# Mutating a nanobody against a DUF1801 domain-containing protein

Target, a DUF1801 domain-containing protein: MPATIEEFNRGLDGTIAEVARKLEPLIGRGLPGSEAKVWHGHPVWFRGKDPLVGYKPYPRFVTLMFWQGQQFADPGDLKPASNQMAVIKYASPDEVDEAAVLEWARQAQSLAAE

Starting nanobody, numbered sequentially rather than by an antibody scheme: QVQLQESGGGLVQAGGSLRLSCKASGISSDDYDMTWYRQAPGKERELVALIDFAGDTDTVDSVKGRFTISRDNVQNTVYLEMNNLKPEDTAVYYCNAFSWEDFPYYWGQGTQVTVSS

All structures and binding effects described here were predicted by computation, and none was measured.

## Step 1: Asp33His

The binder mutation Asp33His, in CDR1, was predicted to diminish binding relative to the starting design, which remained the baseline. The aspartate had hydrogen-bonded to target Tyr58 and rested against it. The variant could not be placed reliably, so loss of that bond was only a possible cause.

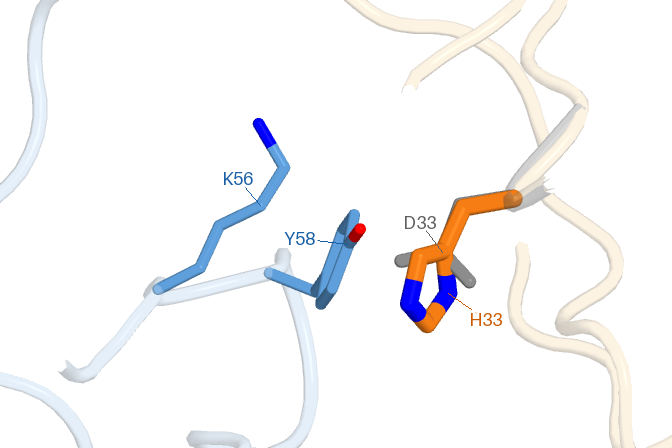
Asp33His overlaid on the baseline pose, with the old side chain gray, the new one orange and target Lys56 and Tyr58 blue. Here and below, any dashes link polar atoms that lie close in one sampled model; only those that persist from model to model count as bonds in the text.

## Step 2: Asp58Asn

Asp58Asn, in CDR2, was expected to reduce affinity and was dropped. Binder Asp58 had formed a salt bridge with target Arg60, hydrogen-bonded to its backbone, and touched both it and Phe61. The variant's pose was uncertain, but asparagine is similar in size and neutral, suggesting that the charge mattered.

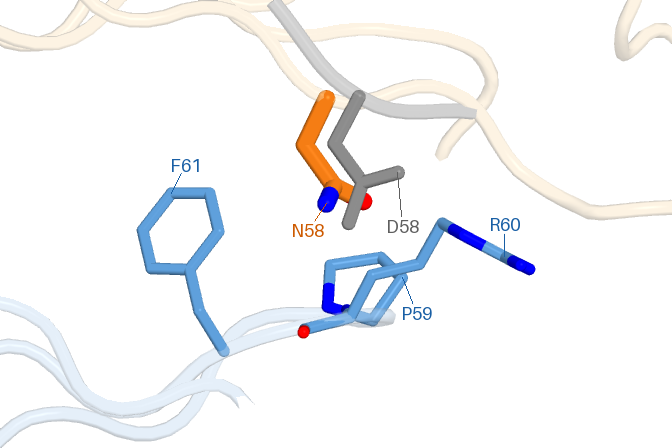
Asp58Asn beside target Pro59, Arg60 and Phe61.

## Step 3: Phe98Met

With Phe98Met in CDR3, the nanobody was predicted to bind worse, so phenylalanine stayed. Its ring had lain against target His42 and Lys56. A flexible methionine may have been a poor substitute for that flat surface, though its contacts could not be established.

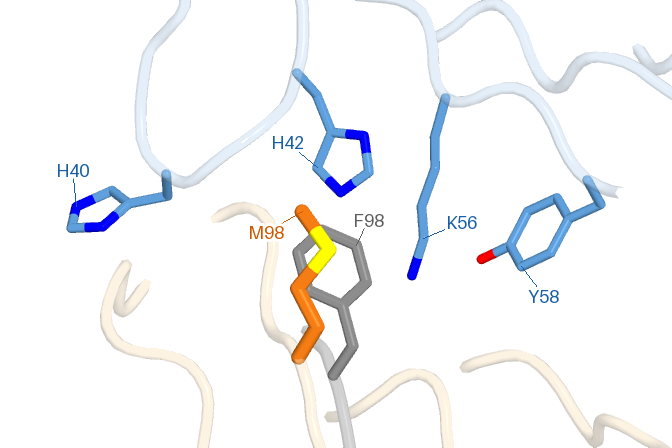
Phe98Met with target His40, His42, Lys56 and Tyr58.

## Step 4: Asp33Lys

Asp33Lys was predicted to diminish binding and was discarded. It replaced the binder's hydrogen-bond partner for target Tyr58 with a long, positive side chain. Repulsion from nearby target Lys56 was plausible, but there was no dependable model to show it.

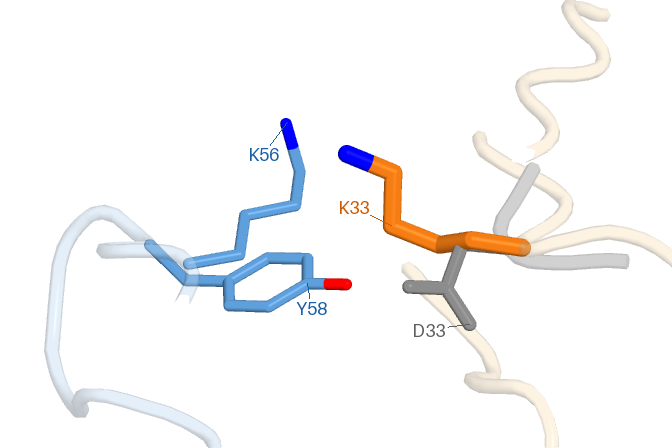
Asp33Lys near target Lys56 and Tyr58.

## Step 5: Asp31Tyr

Asp31Tyr, in CDR1, was expected to leave affinity about the same, and the baseline stood. The aspartate had only grazed target Ser82, so there may have been little to lose. Where the tyrosine settled was unclear.

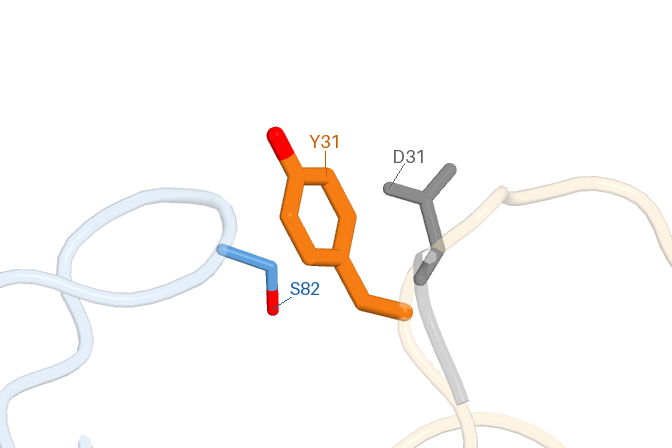
Asp31Tyr next to target Ser82.

## Step 6: Asp52Arg

The CDR2 variant Asp52Arg was predicted to bind worse and was set aside. Binder Asp52 had made a salt bridge with target Lys89. Reversing the charge probably turned attraction into repulsion, although the new geometry was unresolved.

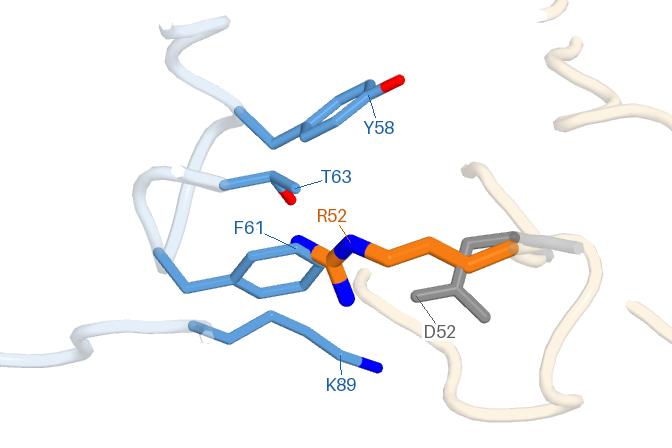
Asp52Arg overlaid on the baseline pose, with target Tyr58, Phe61, Thr63 and Lys89.

## Step 7: Leu50Arg

Leu50Arg, also in CDR2, was expected to reduce affinity and was not kept. Leucine had nestled against the rings of target Tyr58 and Phe61. No trustworthy pose emerged for arginine, whose charged tip would presumably be costly to shield from water in this aromatic patch.

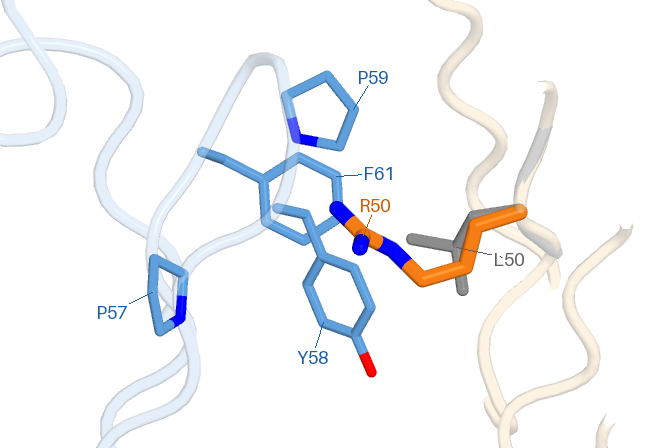
Leu50Arg overlaid on the baseline pose, with target Pro57, Tyr58, Pro59 and Phe61.

## Step 8: Asp58Ala

Asp58Ala was predicted to diminish binding, leaving the baseline unchanged. Alanine's methyl group could supply neither the salt bridge nor the side-chain hydrogen bond to target Arg60. Its placement was uncertain, but as with asparagine, the result pointed to a preference for negative charge.

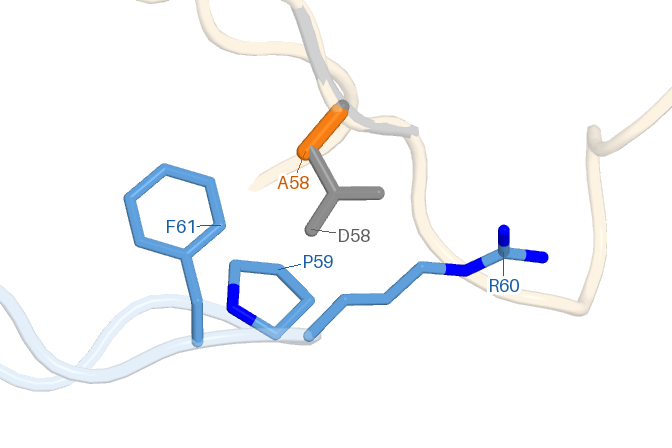
Asp58Ala overlaid on the baseline pose, with target Pro59, Arg60 and Phe61.

## Step 9: Pro104Arg

Pro104Arg, in CDR3, was predicted to boost binding and entered the baseline. Proline had made no lasting contact, whereas arginine leaned on target His40. Binder Asp33 also gained a salt bridge to target Lys56, and binder Phe103 reached target His42. Binder Trp100 traded target Gly54 and Tyr55 for Thr63, while binder Val60 left target Pro59. The benefit may have come from the new side chain, from lifting proline's constraint on the loop, or both.

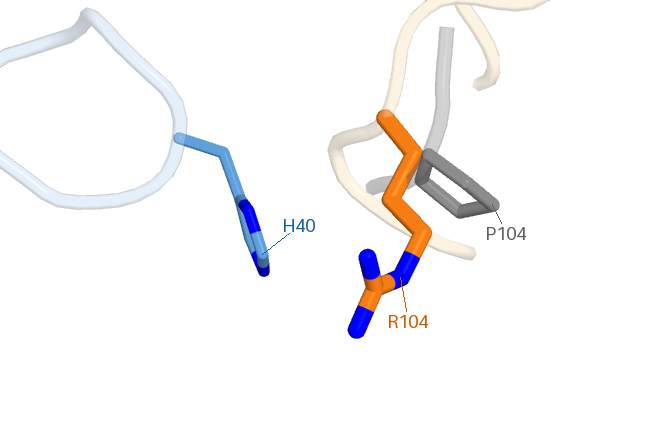
Pro104Arg beside target His40.

## Step 10: Asp33Gly

The Asp33Gly variant was predicted to bind far worse than the new baseline and was dropped. Glycine removed the side chain that had engaged both Lys56 and Tyr58 on the target. It may also have loosened CDR1, though the model was too uncertain to tell.

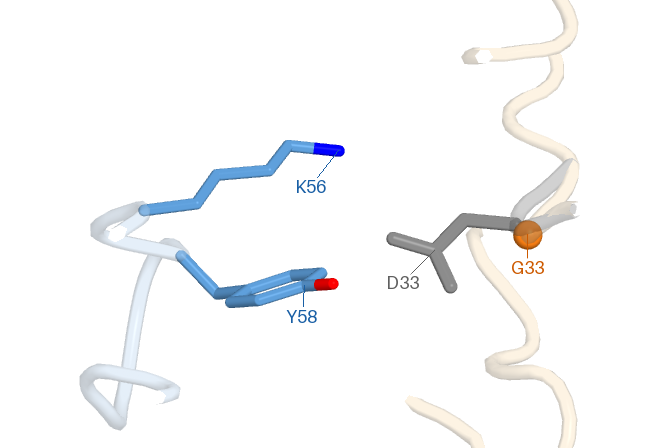
Asp33Gly overlaid on the baseline pose, with target Lys56 and Tyr58.

## Step 11: Phe103His

Phe103His, in CDR3, was expected to reduce affinity sharply and was rejected. Phenylalanine had sat among target Trp39, His42, Val44, Met65 and Trp67. Histidine could not be positioned with confidence, but its smaller, polar ring probably suited this largely hydrophobic pocket poorly.

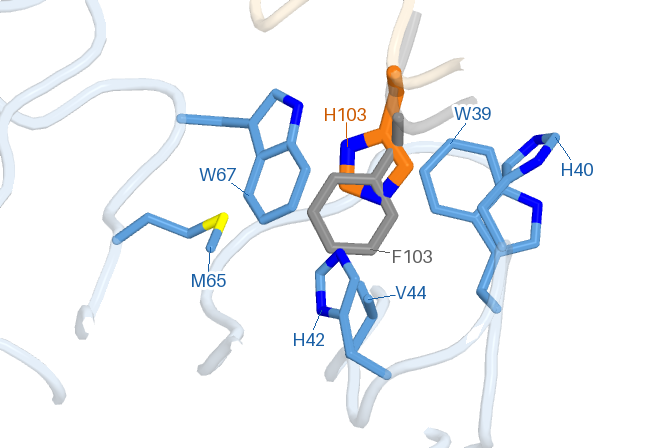
Phe103His among target Trp39, His40, His42, Val44, Met65 and Trp67.

## Step 12: Tyr105Asp

Tyr105Asp, in CDR3, was predicted to boost binding greatly and joined Pro104Arg in the baseline. Tyrosine had touched and hydrogen-bonded to target His42. Aspartate kept a hydrogen bond there and added a salt bridge to target Lys56, a likely source of the gain.

Elsewhere, binder Asp31 gained hydrogen bonds to target Ser82, and the backbone of binder Asp102 gained one to target His40. Binder Asp33 and Asp56 lost their salt bridges to target Lys56 and Lys89, respectively.

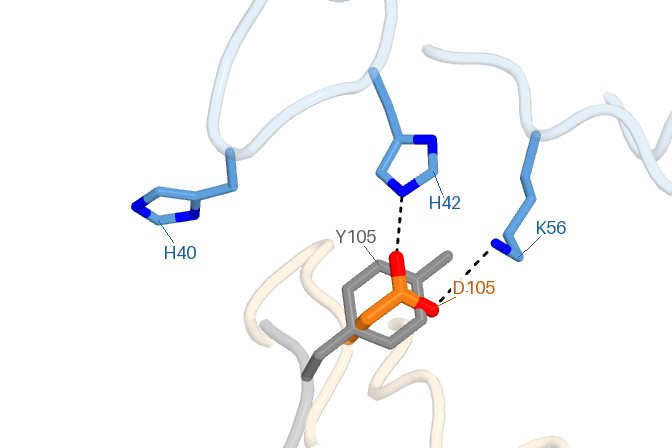
Tyr105Asp with target His40, His42 and Lys56.

## Step 13: Phe103Leu

With Phe103Leu, the design was predicted to bind much worse, and phenylalanine was retained. Leucine still touched target Trp39, Val44 and Trp67 and picked up His40, but lost His42, Gly54, Tyr55 and Met65. Binder Asp31 also let go of target Ser82, although binder Asp56 regained its salt bridge. Hydrophobicity alone seemed insufficient without the reach to fill the pocket.

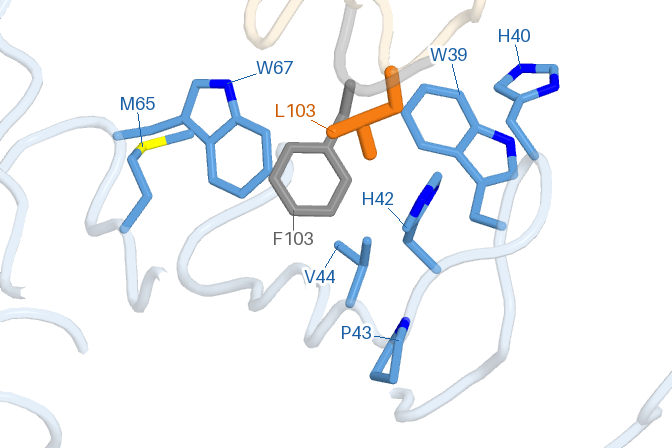
Phe103Leu among target Trp39, His40, His42, Val44, Met65 and Trp67.

## Step 14: Phe98Asp

Phe98Asp was predicted to diminish binding severely and was discarded. Where the ring had covered target His42 and Lys56, aspartate made hydrogen bonds to both and a salt bridge to the lysine. Binder Asp33 and Asp56 regained their bridges, while binder Asp31 and Phe103 lost some contact. The new polar bonds apparently could not replace aromatic packing, perhaps because binder Asp33, Asp98 and Asp105 now crowded around one lysine.

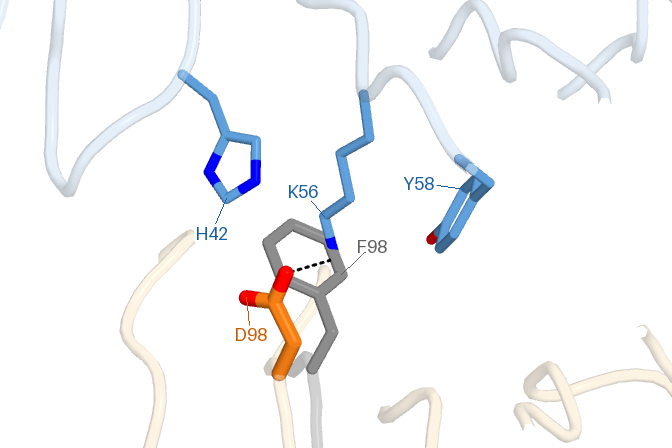
Phe98Asp with target His42, Lys56 and Tyr58.

## Step 15: Asp102Asn

Asp102Asn, in CDR3, was expected to enhance affinity and was added to the baseline. Both residues hydrogen-bonded to target His40 through their backbone, and the only contact change was that binder Asp58 stopped packing against target Arg60. The contacts therefore did not explain the gain.

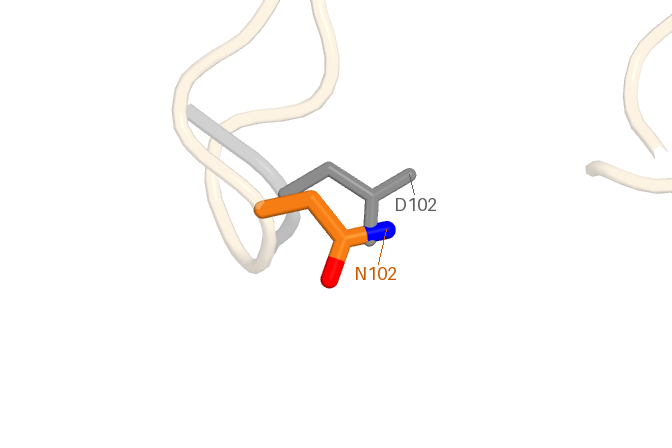
Asp102Asn, with no target residue near enough to be drawn.

## Step 16: Asp58Glu

The Asp58Glu variant was predicted to bind about as well as the baseline and was not adopted. The longer glutamate gave up the salt bridge to target Arg60 and lay against target Phe61. Taken with the asparagine and alanine results, this suggested that negative charge in the area mattered more than one particular bridge.

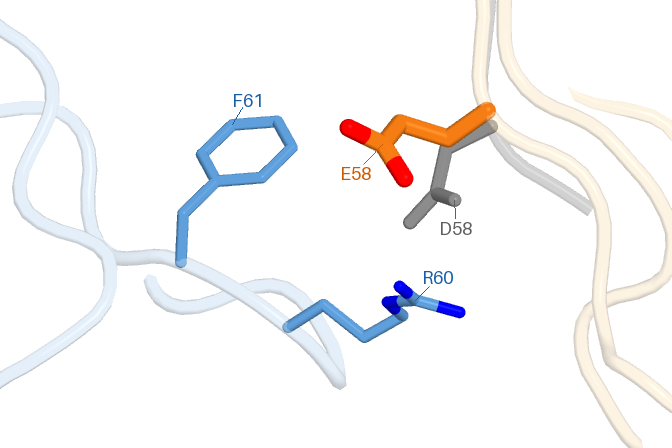
Asp58Glu beside target Arg60 and Phe61.

## Step 17: Phe53Ile

Phe53Ile, in CDR2, was expected to reduce affinity, so the baseline held. Phenylalanine had spanned target Ala81 and Val87, whereas isoleucine reached only Ala81. The shorter, branched side chain probably covered too little of this nonpolar patch.

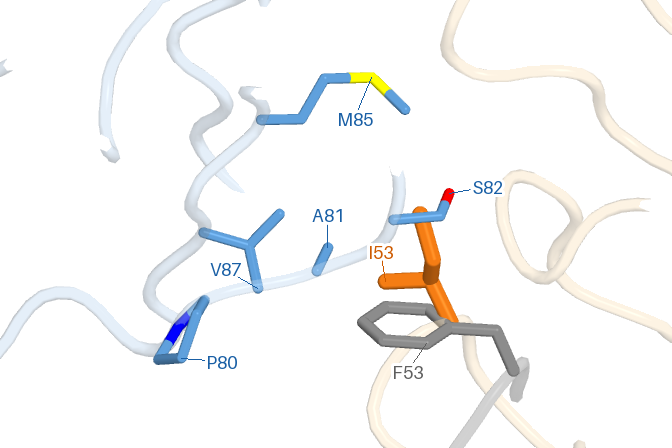
Phe53Ile with target Pro80, Ala81, Ser82, Met85 and Val87.

## Step 18: Phe103Met

Phe103Met was predicted to leave binding essentially unchanged and was not carried forward. Methionine preserved all the ring's contacts except target Met65. Binder Asp31 and Asp58 gained contact with target Met85 and Phe61, respectively, and binder Arg104 hydrogen-bonded to target His40. Being nonpolar, long and unbranched, methionine may have fitted the pocket in a way that leucine and histidine could not.

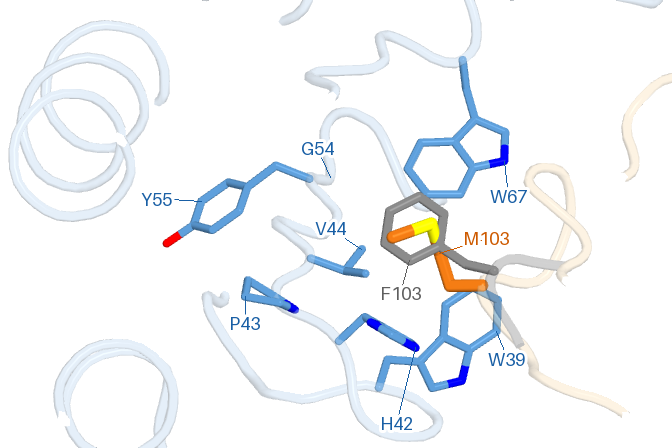
Phe103Met among target Trp39, His42, Val44, Gly54, Tyr55 and Trp67.

## Step 19: Asp33Trp

Asp33Trp was expected to reduce affinity greatly and was rejected. Tryptophan touched target Tyr58, Phe61, Thr63 and Lys89 but lacked aspartate's hydrogen bond to Tyr58. Its bulk also appeared to displace its neighbors, as binder Leu50 lost target Phe61 and binder Phe53 lost target Val87. Every replacement tried here was consistent with a need for a small, acidic side chain.

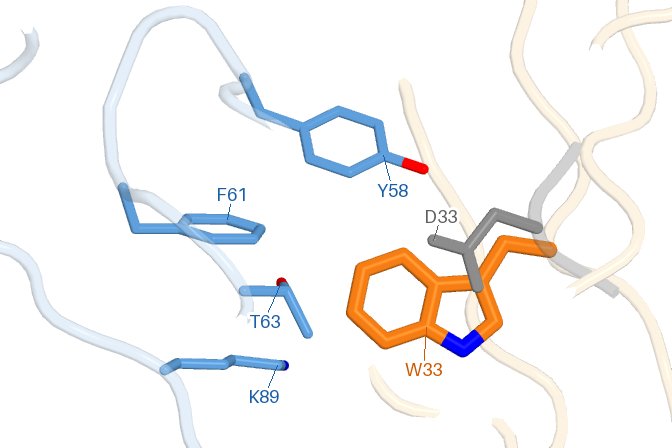
Asp33Trp with target Tyr58, Phe61, Thr63 and Lys89.

## Final design

The best design carried Asp102Asn/Pro104Arg/Tyr105Asp, all in CDR3. It was predicted to bind far better than the starting nanobody, and its interface was modelled with confidence.

Final sequence: QVQLQESGGGLVQAGGSLRLSCKASGISSDDYDMTWYRQAPGKERELVALIDFAGDTDTVDSVKGRFTISRDNVQNTVYLEMNNLKPEDTAVYYCNAFSWENFRDYWGQGTQVTVSS

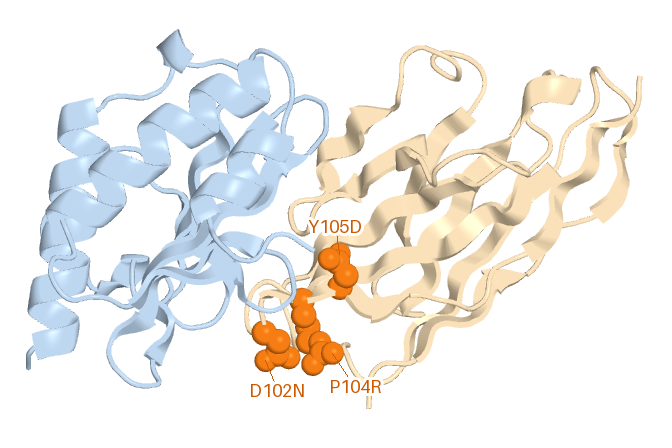
The final complex, with the target pale blue, the binder pale orange and the mutated side chains as orange spheres.

## What this target wants from a binder

The predictions favored nonpolar side chains with enough reach. Binder position 103 needed phenylalanine or methionine for the pocket around target Trp39, Val44 and Trp67. Phenylalanine was preferred at binder position 98, against target His42 and Lys56, and at 53, across target Ala81 and Val87. Binder Leu50 suited target Tyr58 and Phe61. Binder Trp100 also packed broadly but was never varied.

They also favored acidic binder residues at specific sites: Asp33 at target Tyr58, Asp52 at target Lys89, aspartate or glutamate at 58 near target Arg60, and Asp105 at target His42 and Lys56. Near target His40, binder Asn102 and Arg104 were preferred to the original aspartate and proline.

The changes to avoid, as predicted, were removing or reversing the charge at binder positions 33, 52 or 58, adding bulk at 33, shortening the nonpolar side chains at 53 or 103, and putting polar or charged residues at 50, 98 or 103, even when a new salt bridge formed.